# Exploring a minibinder for a PHB depolymerase family esterase

Our target was a PHB depolymerase family esterase from Alphaproteobacteria, possibly just one domain of it.

Target sequence: MRDFREVLTRLQSLRSKFEHLLTSVRERAARSRVVPRGPTRLRELTGFGTNPGKLRMFAYAPEHMPPKAPLVIALHGCTQTSDEFDHGTGWSSLADRLGFAVVYPQQQPAKNPKNCFSWFLPSDSARGHGEALSIREMVEHAITTFAADRSKVFVTGFSAGGGMASVMLATYPEVFAGGALIAGLPRGTMPRRRLVIALEQPPDIAGHGRKSQSGMGPVIRS

Starting minibinder: MEQIIIKYNGMTLVFNEDLSEDSIEILAAALLEKNMESGYSEEERKKEKDDVFKMLKEVREKLEE

Co-folded model of the target and the binder:
């Protein structure tokens, strides 16, 4: 019979496994910063909606995309372009292997000189407005264009793109099956219920949760 | 619907549904955004994604116990 203390011990064991991965990642990150160069794989899409955030829309889909494939929205960081983000991350290469489409919303220097998504501005981060609405319009356009599965839409982003991914998850929670915020400042979301697992800091073992099934208990951090 | 949020070293992974195979596969790949300028080979990036993918599957199993 599993209890809350046992769940915490198992999650702390996962933290130990992550220490090896983290060490390897940190050592590699310290050695080099090189953005790969190669032919552009993305095409620009236009006419995807009213676009009040004045963003550009780039996309990649494998030539033989399966029906009802997933859709990934990939939001670049400050100073980056969609092409640089694709080359650096390899999302399009992964899309070739796994069969999904990727959309890369792109900020414009004329609107933001550092080329950052404006996730902190209310005019760009509220449902139905600005960049948030532009990105939502891109999702709908991409679902139609690529015959993507509406139930398998994901949003990801790095730095300011992570901030905007957080905005999208908060303002359009019905649109996304999930998302990833990488080195970004999360914006709160209000789901009906949630479980938060934080692997950065082990909680004390309290010995409660005797009746809980998996995933229940006060491990939650937000 | 219940949301599961996993926070790890500057990453926040959000699952608005159960940890489905597609969500684990795609969101584990977002780790590569953190290391995009590291000089990692495609093989090294795949290995790291596969390691995170395996970890997320273990989390799913433990939450279901």
């Amino acid at each position: 019979m599993r209890d809350f203390r046992e769940v915490l011990t198992r999650l702390q064991s996962l933290r130990s496994k992550f220490e090896h991965l983290l060490t390897s990642v940190r050592e590699r990150a310290a050695r080099s910063r090189v953005v790969p160069r190669g032919p552009t794989r993305l095409r620009e899409l236009t006419g995807f909606g009213t676009n009040p955030g004045k963003l550009r829309m780039f996309a990649y889909a494998p030539e033989h995309m399966p029906p009802k494939a997933p859709l990934v929205i990939a939001l670049h960081g400050c100073t980056q372009t969609s092409d640089e983000f694709d080359h650096g991350t390899g999302w399009s290469s992964l899309a070739d292997r796994l069969g999904f489409a990727v959309v890369y919303p792109q900020q414009q220097p004329a609107k933001n000189p550092k080329n950052c998504f404006s996730w902190f501005l209310p005019s760009d981060s509220a449902r139905g407005h600005g960049e948030a609405l532009s990105i939502r319009e891109m999702v709908e356009h991409a679902i139609t264009t690529f015959a993507a599965d509406r139930s398998k839409v994901f949003v990801t982003g790095f730095s300011a793109g992570g901030g905007m991914a957080s905005v999208m998850l908060a303002t359009y929670p019905e649109v996304f099956a999930g998302g990833a915020l990488i080195a970004g400042l999360p914006r709160g979301t209000m789901p009906r219920r949630r479980l938060v697992i934080a692997l950065e800091q082990p909680p004390d073992i309290a010995g409660h949760g005797r009746k809980s099934q998996s995933g229940m208990g006060p491990v939650i951090r937000s | 619907m219940e949301q599961i949020i996993i926070k790890y070293n500057g990453m926040t992974l959000v699952f608005n549904e159960d940890l489905s195979e597609d969500s684990i596969e795609i969101l584990a790949a977002a780790l590569l955004e953190k290391n995009m300028e590291s000089g990692y080979s495609e093989e090294e990036r795949k290995k790291e994604k596969d390691d995170v993918f395996k970890m997320l599957k273990e989390v799913r199993e433990k939450l279901e116990e």

All the structures and outcomes that follow were predicted by computer, and none was measured.

## 1. Y8I/N16Q/A29L

Let's begin with three replacements at once. On the binder's first strand, Tyr8 lay against the target's Phe18 and Leu199 and hydrogen-bonded to the Phe18 backbone. The binder's loop residue Asn16 bonded to the backbones of target Phe176 and Ala177, and Ala29, in its first helix, rested on target Trp91.

The variant was a much poorer predicted binder, so the start remained our working design. Gln16 and Leu29 both reached additional target residues, but Ile8 only grazed Phe18, and in the shifted pose binder Ile26 left target Val72 and Trp91. The new contacts apparently did not make up for the disrupted ones.

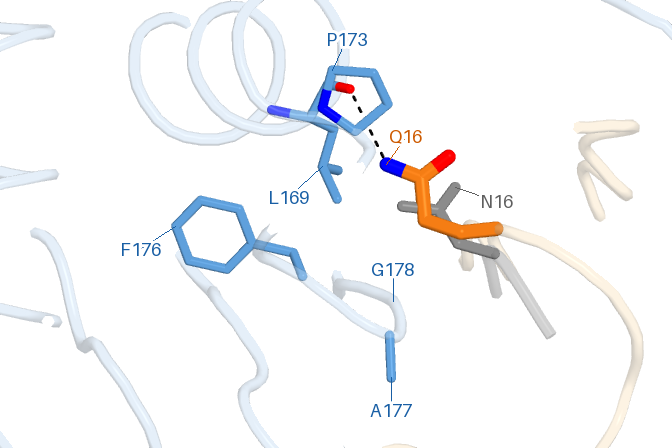
N16Q near target Leu169, Pro173, Phe176 and Ala177, with the old side chain gray, the new one orange and target residues blue. Each close-up shows one of several predicted models, with close polar atoms joined by dashes; the discussion ignores those that don't recur across predictions.

## 2. S23T/K49P/E64D

Ser23, in the binder's first helix, sat against target Phe154. In the second helix, Lys49 had no lasting target contact and Glu64 just brushed target Arg2.

Together, these replacements made a far poorer predicted binder, with no reliable placement on the target. Proline lacks the backbone hydrogen that a helix needs, which makes Pro49 a suspect, though it was never tested alone.

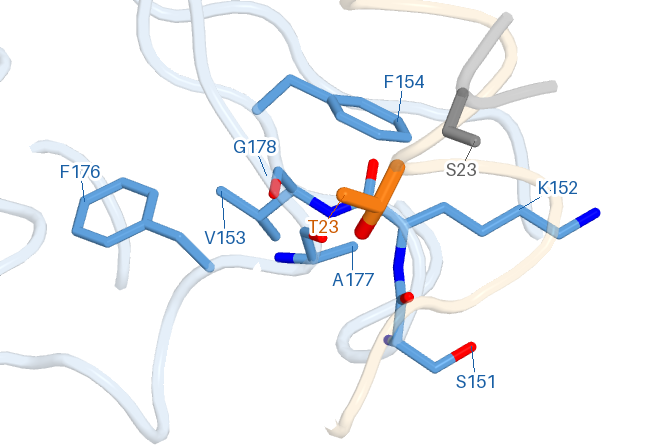
S23T near target Lys152 and Phe154, with the variant overlaid on the earlier design's pose.

## 3. A30Q

Now consider Ala30, on the binder's first helix, whose methyl group nestled among target Trp91, Thr156 and Ile182.

With glutamine there, we had a much poorer predicted binder that could not be positioned with confidence. A long, polar side chain probably found neither room nor suitable partners in this largely nonpolar spot.

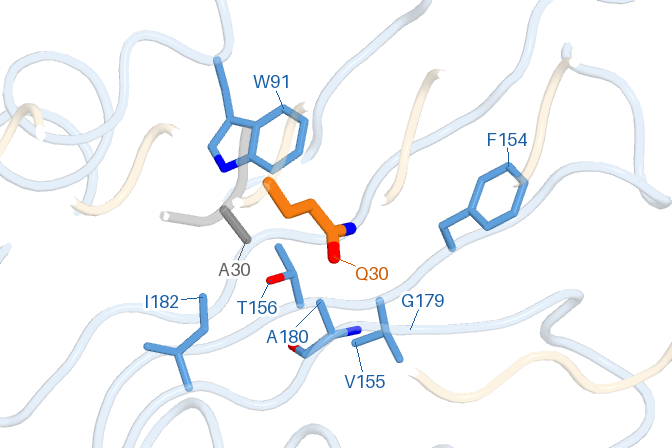
A30Q among target Trp91, Thr156 and Ile182.

## 4. Y8H

This step returned to binder Tyr8 alone, with its packing on target Phe18 and Leu199 and its hydrogen bond to the Phe18 backbone.

Histidine gave a far poorer predicted binder, and the pose became uncertain. Like the isoleucine tried earlier, it lacks tyrosine's reach and hydroxyl, suggesting that the position needed both a large ring and a polar tip.

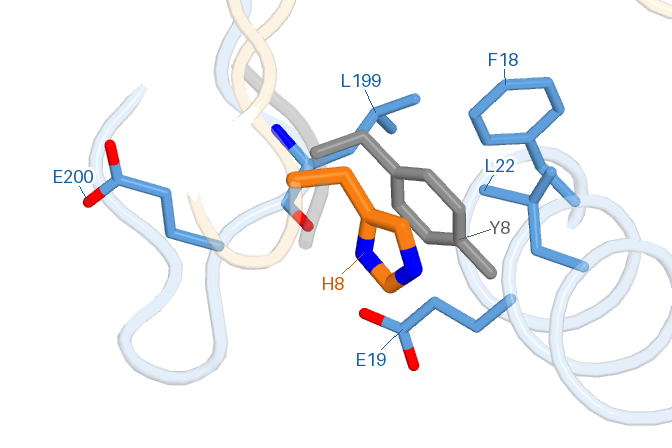
Y8H near target Phe18 and Leu199.

## 5. Y8M/L63V/E64Q

Here methionine took Tyr8's place beside target Phe18 and Leu199. Near the end of the binder's second helix, Leu63 had touched target Leu195, and Glu64 had skimmed target Arg2.

This too was a much poorer predicted binder, without a dependable pose. Methionine cannot reproduce tyrosine's ring or hydroxyl, and valine is shorter than leucine and less suited to helices. Either could have contributed.

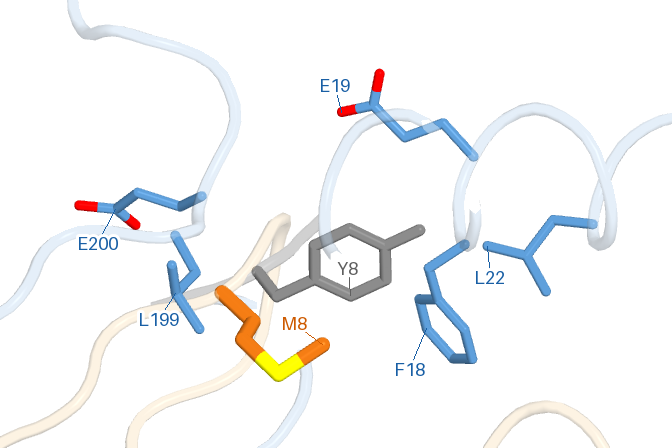
Y8M near target Phe18 and Leu199.

## 6. I4W

Ile4, on the binder's first strand, made only glancing contact with target Leu195.

Tryptophan turned the design into a far poorer predicted binder with no clear placement. So faint a contact does not explain that result, although the bulky ring may have disturbed the binder's own packing.

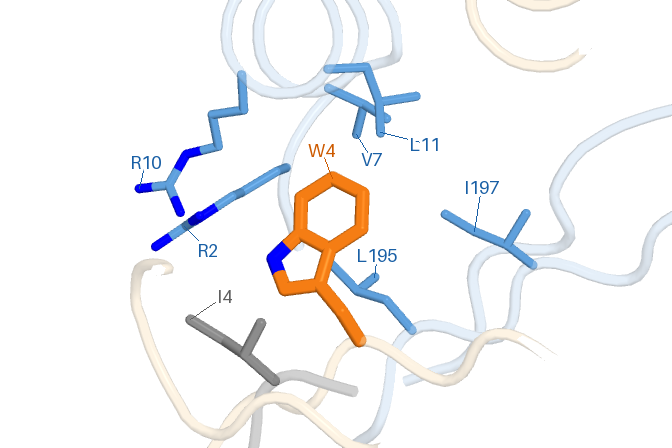
I4W near target Leu195 and Ile197.

## 7. Q3I/E33Q/E58W

The binder's Gln3 paired through its backbone with target Leu195, and Glu58, in the second helix, formed a salt bridge with target Lys17. Glu33, in the first helix, lay among target Phe85, Thr89, Gly157 and Ile182, hydrogen-bonding to Trp91 and Thr156.

Out came a much poorer predicted binder, whose position was unresolved. Tryptophan cannot form the salt bridge, and glutamine swaps one of glutamate's hydrogen-bond acceptors for a donor. We cannot separate those effects.

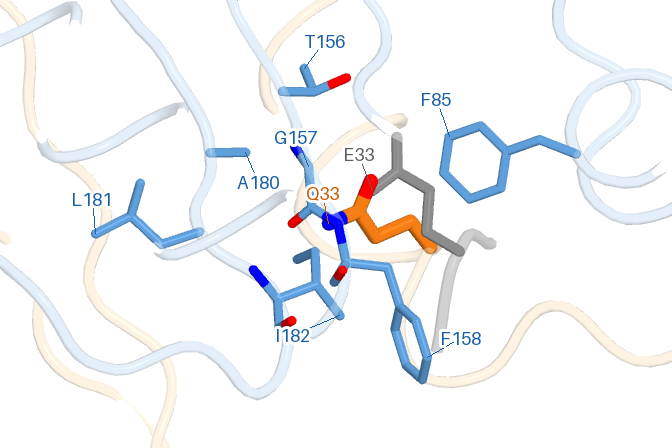
E33Q near target Phe85, Thr156, Gly157 and Ile182, with the variant overlaid on the earlier design's pose.

## 8. Y8V/D22E/E37I

Three binder sites changed here: Tyr8, against target Phe18 and Leu199; Asp22 in the first helix, salt-bridged to target Lys152; and Glu37, a loop residue with no persistent partner.

The combination was a far poorer predicted binder, and no trustworthy pose emerged. Glu22 kept the charge but lengthened the side chain, perhaps spoiling the geometry. Losing tyrosine is a likelier cause, since every replacement at position 8 had accompanied a steep decline.

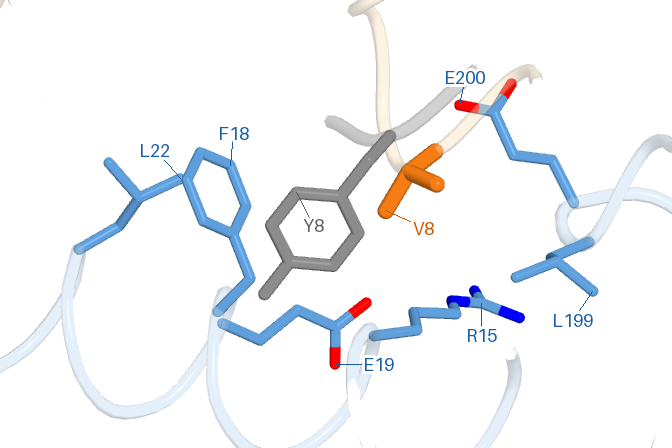
Y8V near target Phe18 and Leu199.

## 9. E48L

In the binder's second helix, Glu48 leaned on target Leu21.

Leucine produced a much poorer predicted binder, with no convincing placement. You might have expected two leucines to pair well, and the contacts do not tell us why the design suffered.

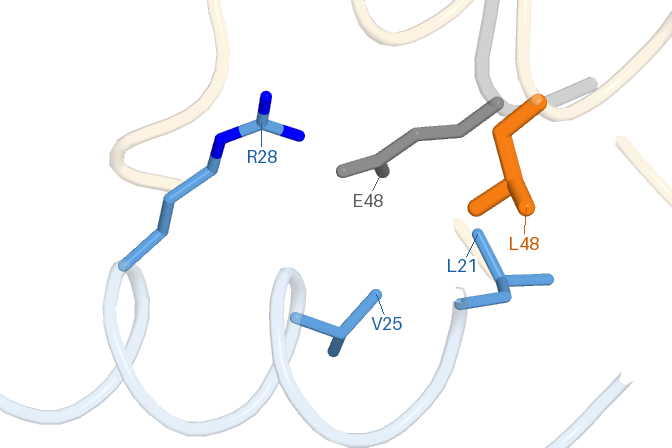
E48L near target Leu21, Val25 and Arg28, with the variant overlaid on the earlier design's pose.

## 10. K62D

Further along that helix, the binder's Lys62 lay alongside target Arg10.

The aspartate version was a far poorer predicted binder and had no well-defined pose. A negative charge beside arginine sounds attractive, but aspartate is short and a weak helix former, so lysine's long hydrocarbon stem may have mattered more.

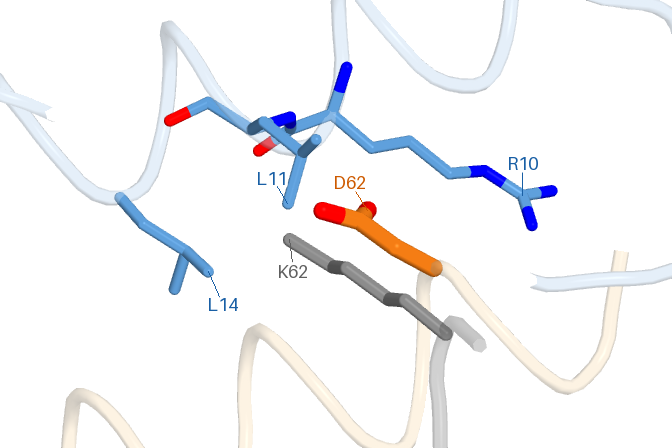
K62D near target Arg10, Leu11 and Leu14, with the variant overlaid on the earlier design's pose.

## 11. S38P

Ser38, in the loop between the binder's helices, lightly touched target Ala29.

Proline made this a better predicted binder, and it became the working design. Pro38 itself only brushed target Val25 and Ala29, but the pose moved and binder Leu32 came to rest on target Trp91. Proline restricts the backbone, so it may have helped by steadying the loop.

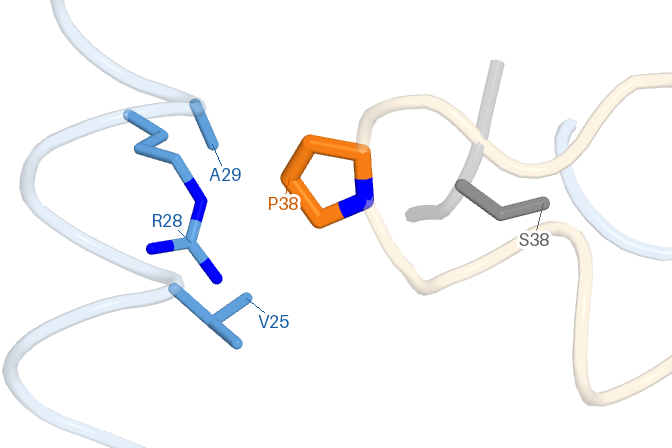
S38P near target Val25 and Ala29, with the earlier binder overlaid on the variant's pose.

## 12. I5Y/S23M/E37M

In the working design's new pose, Ile5 on the first strand paired through its backbone with target Ala198. Binder Ser23 still met target Phe154, and Glu37 now touched target Phe158.

Replacing all three gave a much poorer predicted binder, and we kept the working design. Tyr5 lay on target Glu200 and Pro202 without the backbone pairing, Met23 added target Ala177, and Met37 had no stable contact. Binder Leu27, Ala30 and Leu32 each lost packing, suggesting that the first helix had been unseated.

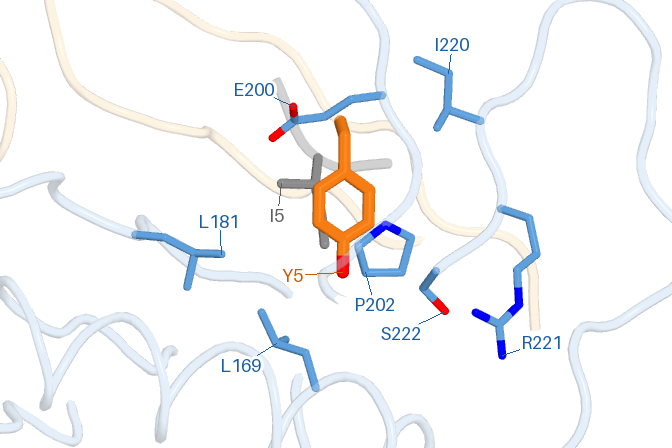
I5Y near target Glu200 and Pro202, with the earlier binder overlaid on the variant's pose.

## 13. A30I

Back we went to binder Ala30, still enclosed by target Trp91, Thr156 and Ile182.

Isoleucine yielded a far poorer predicted binder that could not be placed reliably. With both a polar and a nonpolar replacement faring badly, the likely problem was size.

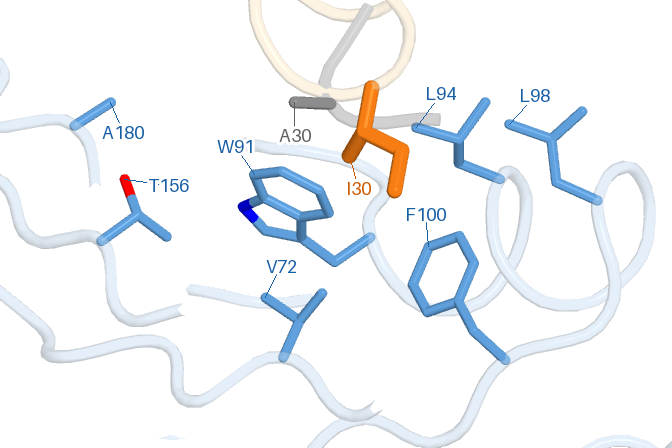
A30I near target Val72, Trp91 and Thr156.

## 14. E25R/E33K/E44D

Binder Glu33 was by now hydrogen-bonded to target Trp91 and Thr156 and to the backbones of Gly157 and Phe158. Glu25, in the same helix, grazed target Leu98, while Glu44, in the second helix, had no regular partner.

This set was a much poorer predicted binder. Arg25 and Asp44 made no new contacts, but Lys33 retained only a faint touch on target Ile182, and neighboring binder residues lost packing as the pose moved. Taken with the glutamine variant, this suggests a site suited to a carboxylate, though neither replacement was isolated.

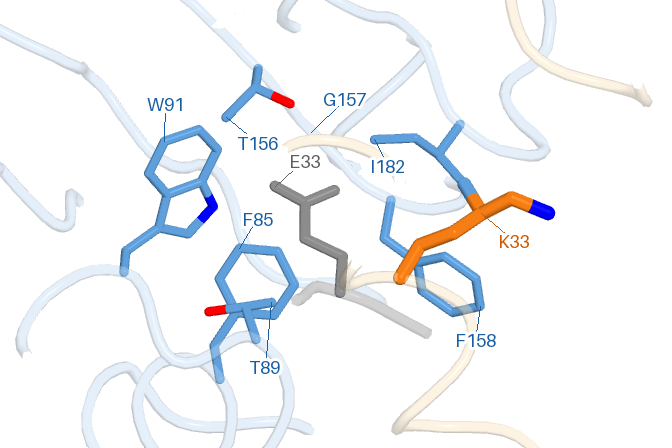
E33K near target Trp91, Thr156, Gly157, Phe158 and Ile182.

## 15. N9K/D51F/V59I

Asn9, in the turn between the binder's strands, skimmed target Arg192 and Arg193. In the second helix, Asp51 had no consistent contact and Val59 only just reached target Ile197.

The result was a better predicted binder, and all three replacements entered the working design. Ile59 settled against Ile197, Phe51 brushed target Leu11, and Lys9 had no lasting partner. The pose shifted, taking binder Leu32 off target Trp91. A more hydrophobic second helix plausibly helped, but no single replacement can take the credit.

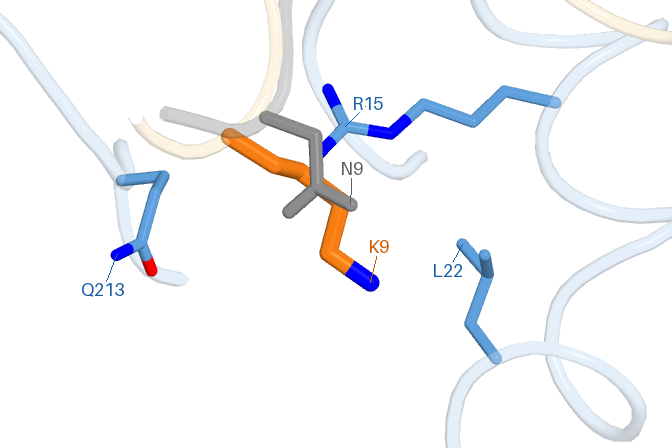
N9K near target Arg15, Leu22 and Gln213, with the earlier binder overlaid on the variant's pose.

## 16. I6V/N35H/M55K

Ile6 on the binder's first strand and Met55 on its second helix both rested on target Leu199. Asn35, in the first helix, hydrogen-bonded to the backbone of target Gly88.

These replacements gave a better predicted binder and were carried forward. Val6 and Lys55 kept Leu199, Lys55 also reached target Gly215, and His35 had no stable contact. As the pose adjusted, binder Glu2 gained a salt bridge to target Arg221, Ile5 met target Val196, and Asn16 bonded to target Arg192. Those gains perhaps outweighed losses such as binder Ala30's contact with Trp91 and Met36's with target Gln80.

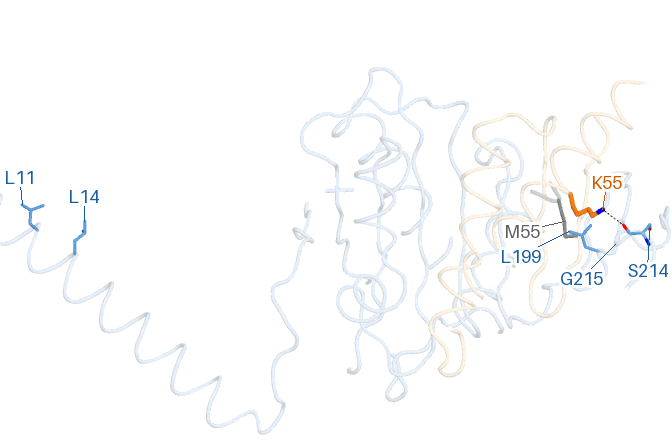
M55K near target Leu199, Ser214 and Gly215.

## 17. E2Q/L13W/L32W

Binder Glu2 lay against target Arg194 and Leu195, alongside its salt bridge to Arg221. Leu13, on the second strand, covered target Ala180, and Leu32, in the first helix, touched target Thr89, Trp91 and Leu94.

The variant was a poorer predicted binder, so the working design stood. Gln2 lost the salt bridge, Trp13 still met only Ala180, and Trp32 kept only Thr89. Some packing appeared elsewhere, but hydrogen bonds from binder Gly10 and Glu33 to the target backbone disappeared. Lost charge and added bulk may both have hurt.

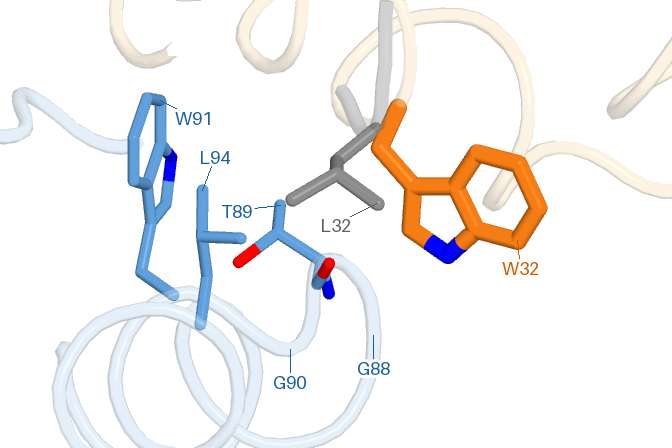
L32W near target Thr89, Trp91 and Leu94.

## What the predictions favor for this target

The best design came from step 16 and carried I6V/N9K/N35H/S38P/D51F/M55K/V59I. It was a far better predicted binder than the start, with a confidently modelled interface.

Final minibinder: MEQIIVKYKGMTLVFNEDLSEDSIEILAAALLEKHMEPGYSEEERKKEKDFVFKKLKEIREKLEE

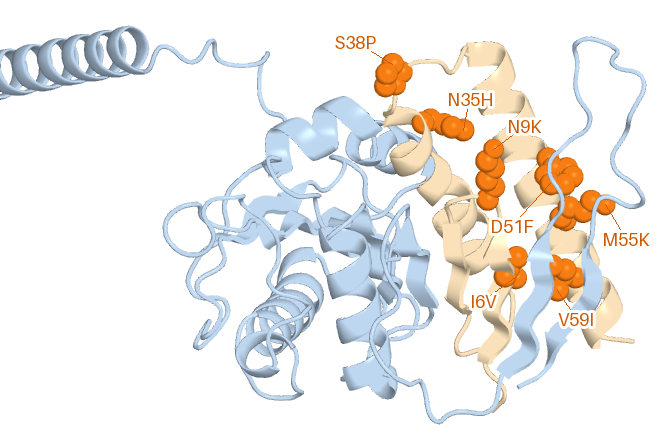
The whole final complex, with the target pale blue, the binder pale orange and side chains that differ from the start as orange spheres.

So what should you take away? The predictions favor a binder that pairs strands with this target: positions 3, 5 and 7 along target Arg193 to Leu199, and positions 10 to 16 along target Ala183 back to Phe176. Tyrosine was preferred at position 8, where it finally lay on target Leu199, Gln201 and Pro202.

On the binder's first helix, they favor a small alanine at 30 and a hydrogen-bond-accepting glutamate at 33. Around these, hydrophobic Ile26, Leu27, Leu32 and Met36 covered a target surface including Phe154, Trp91 and Phe85. Acidic residues at 2 and 22 matched target Arg221 and Lys152, although their value was never isolated.

Proline suited the loop at 38. On the second helix, the favored combination was Phe51, Lys55 and Ile59, facing the target from Ile197 to Pro202, with Glu48 and Lys62 retained.

The predictions argue against extra bulk at 4 or 30, replacing Tyr8 and, less directly, removing the carboxylate at 33 or putting proline inside a helix.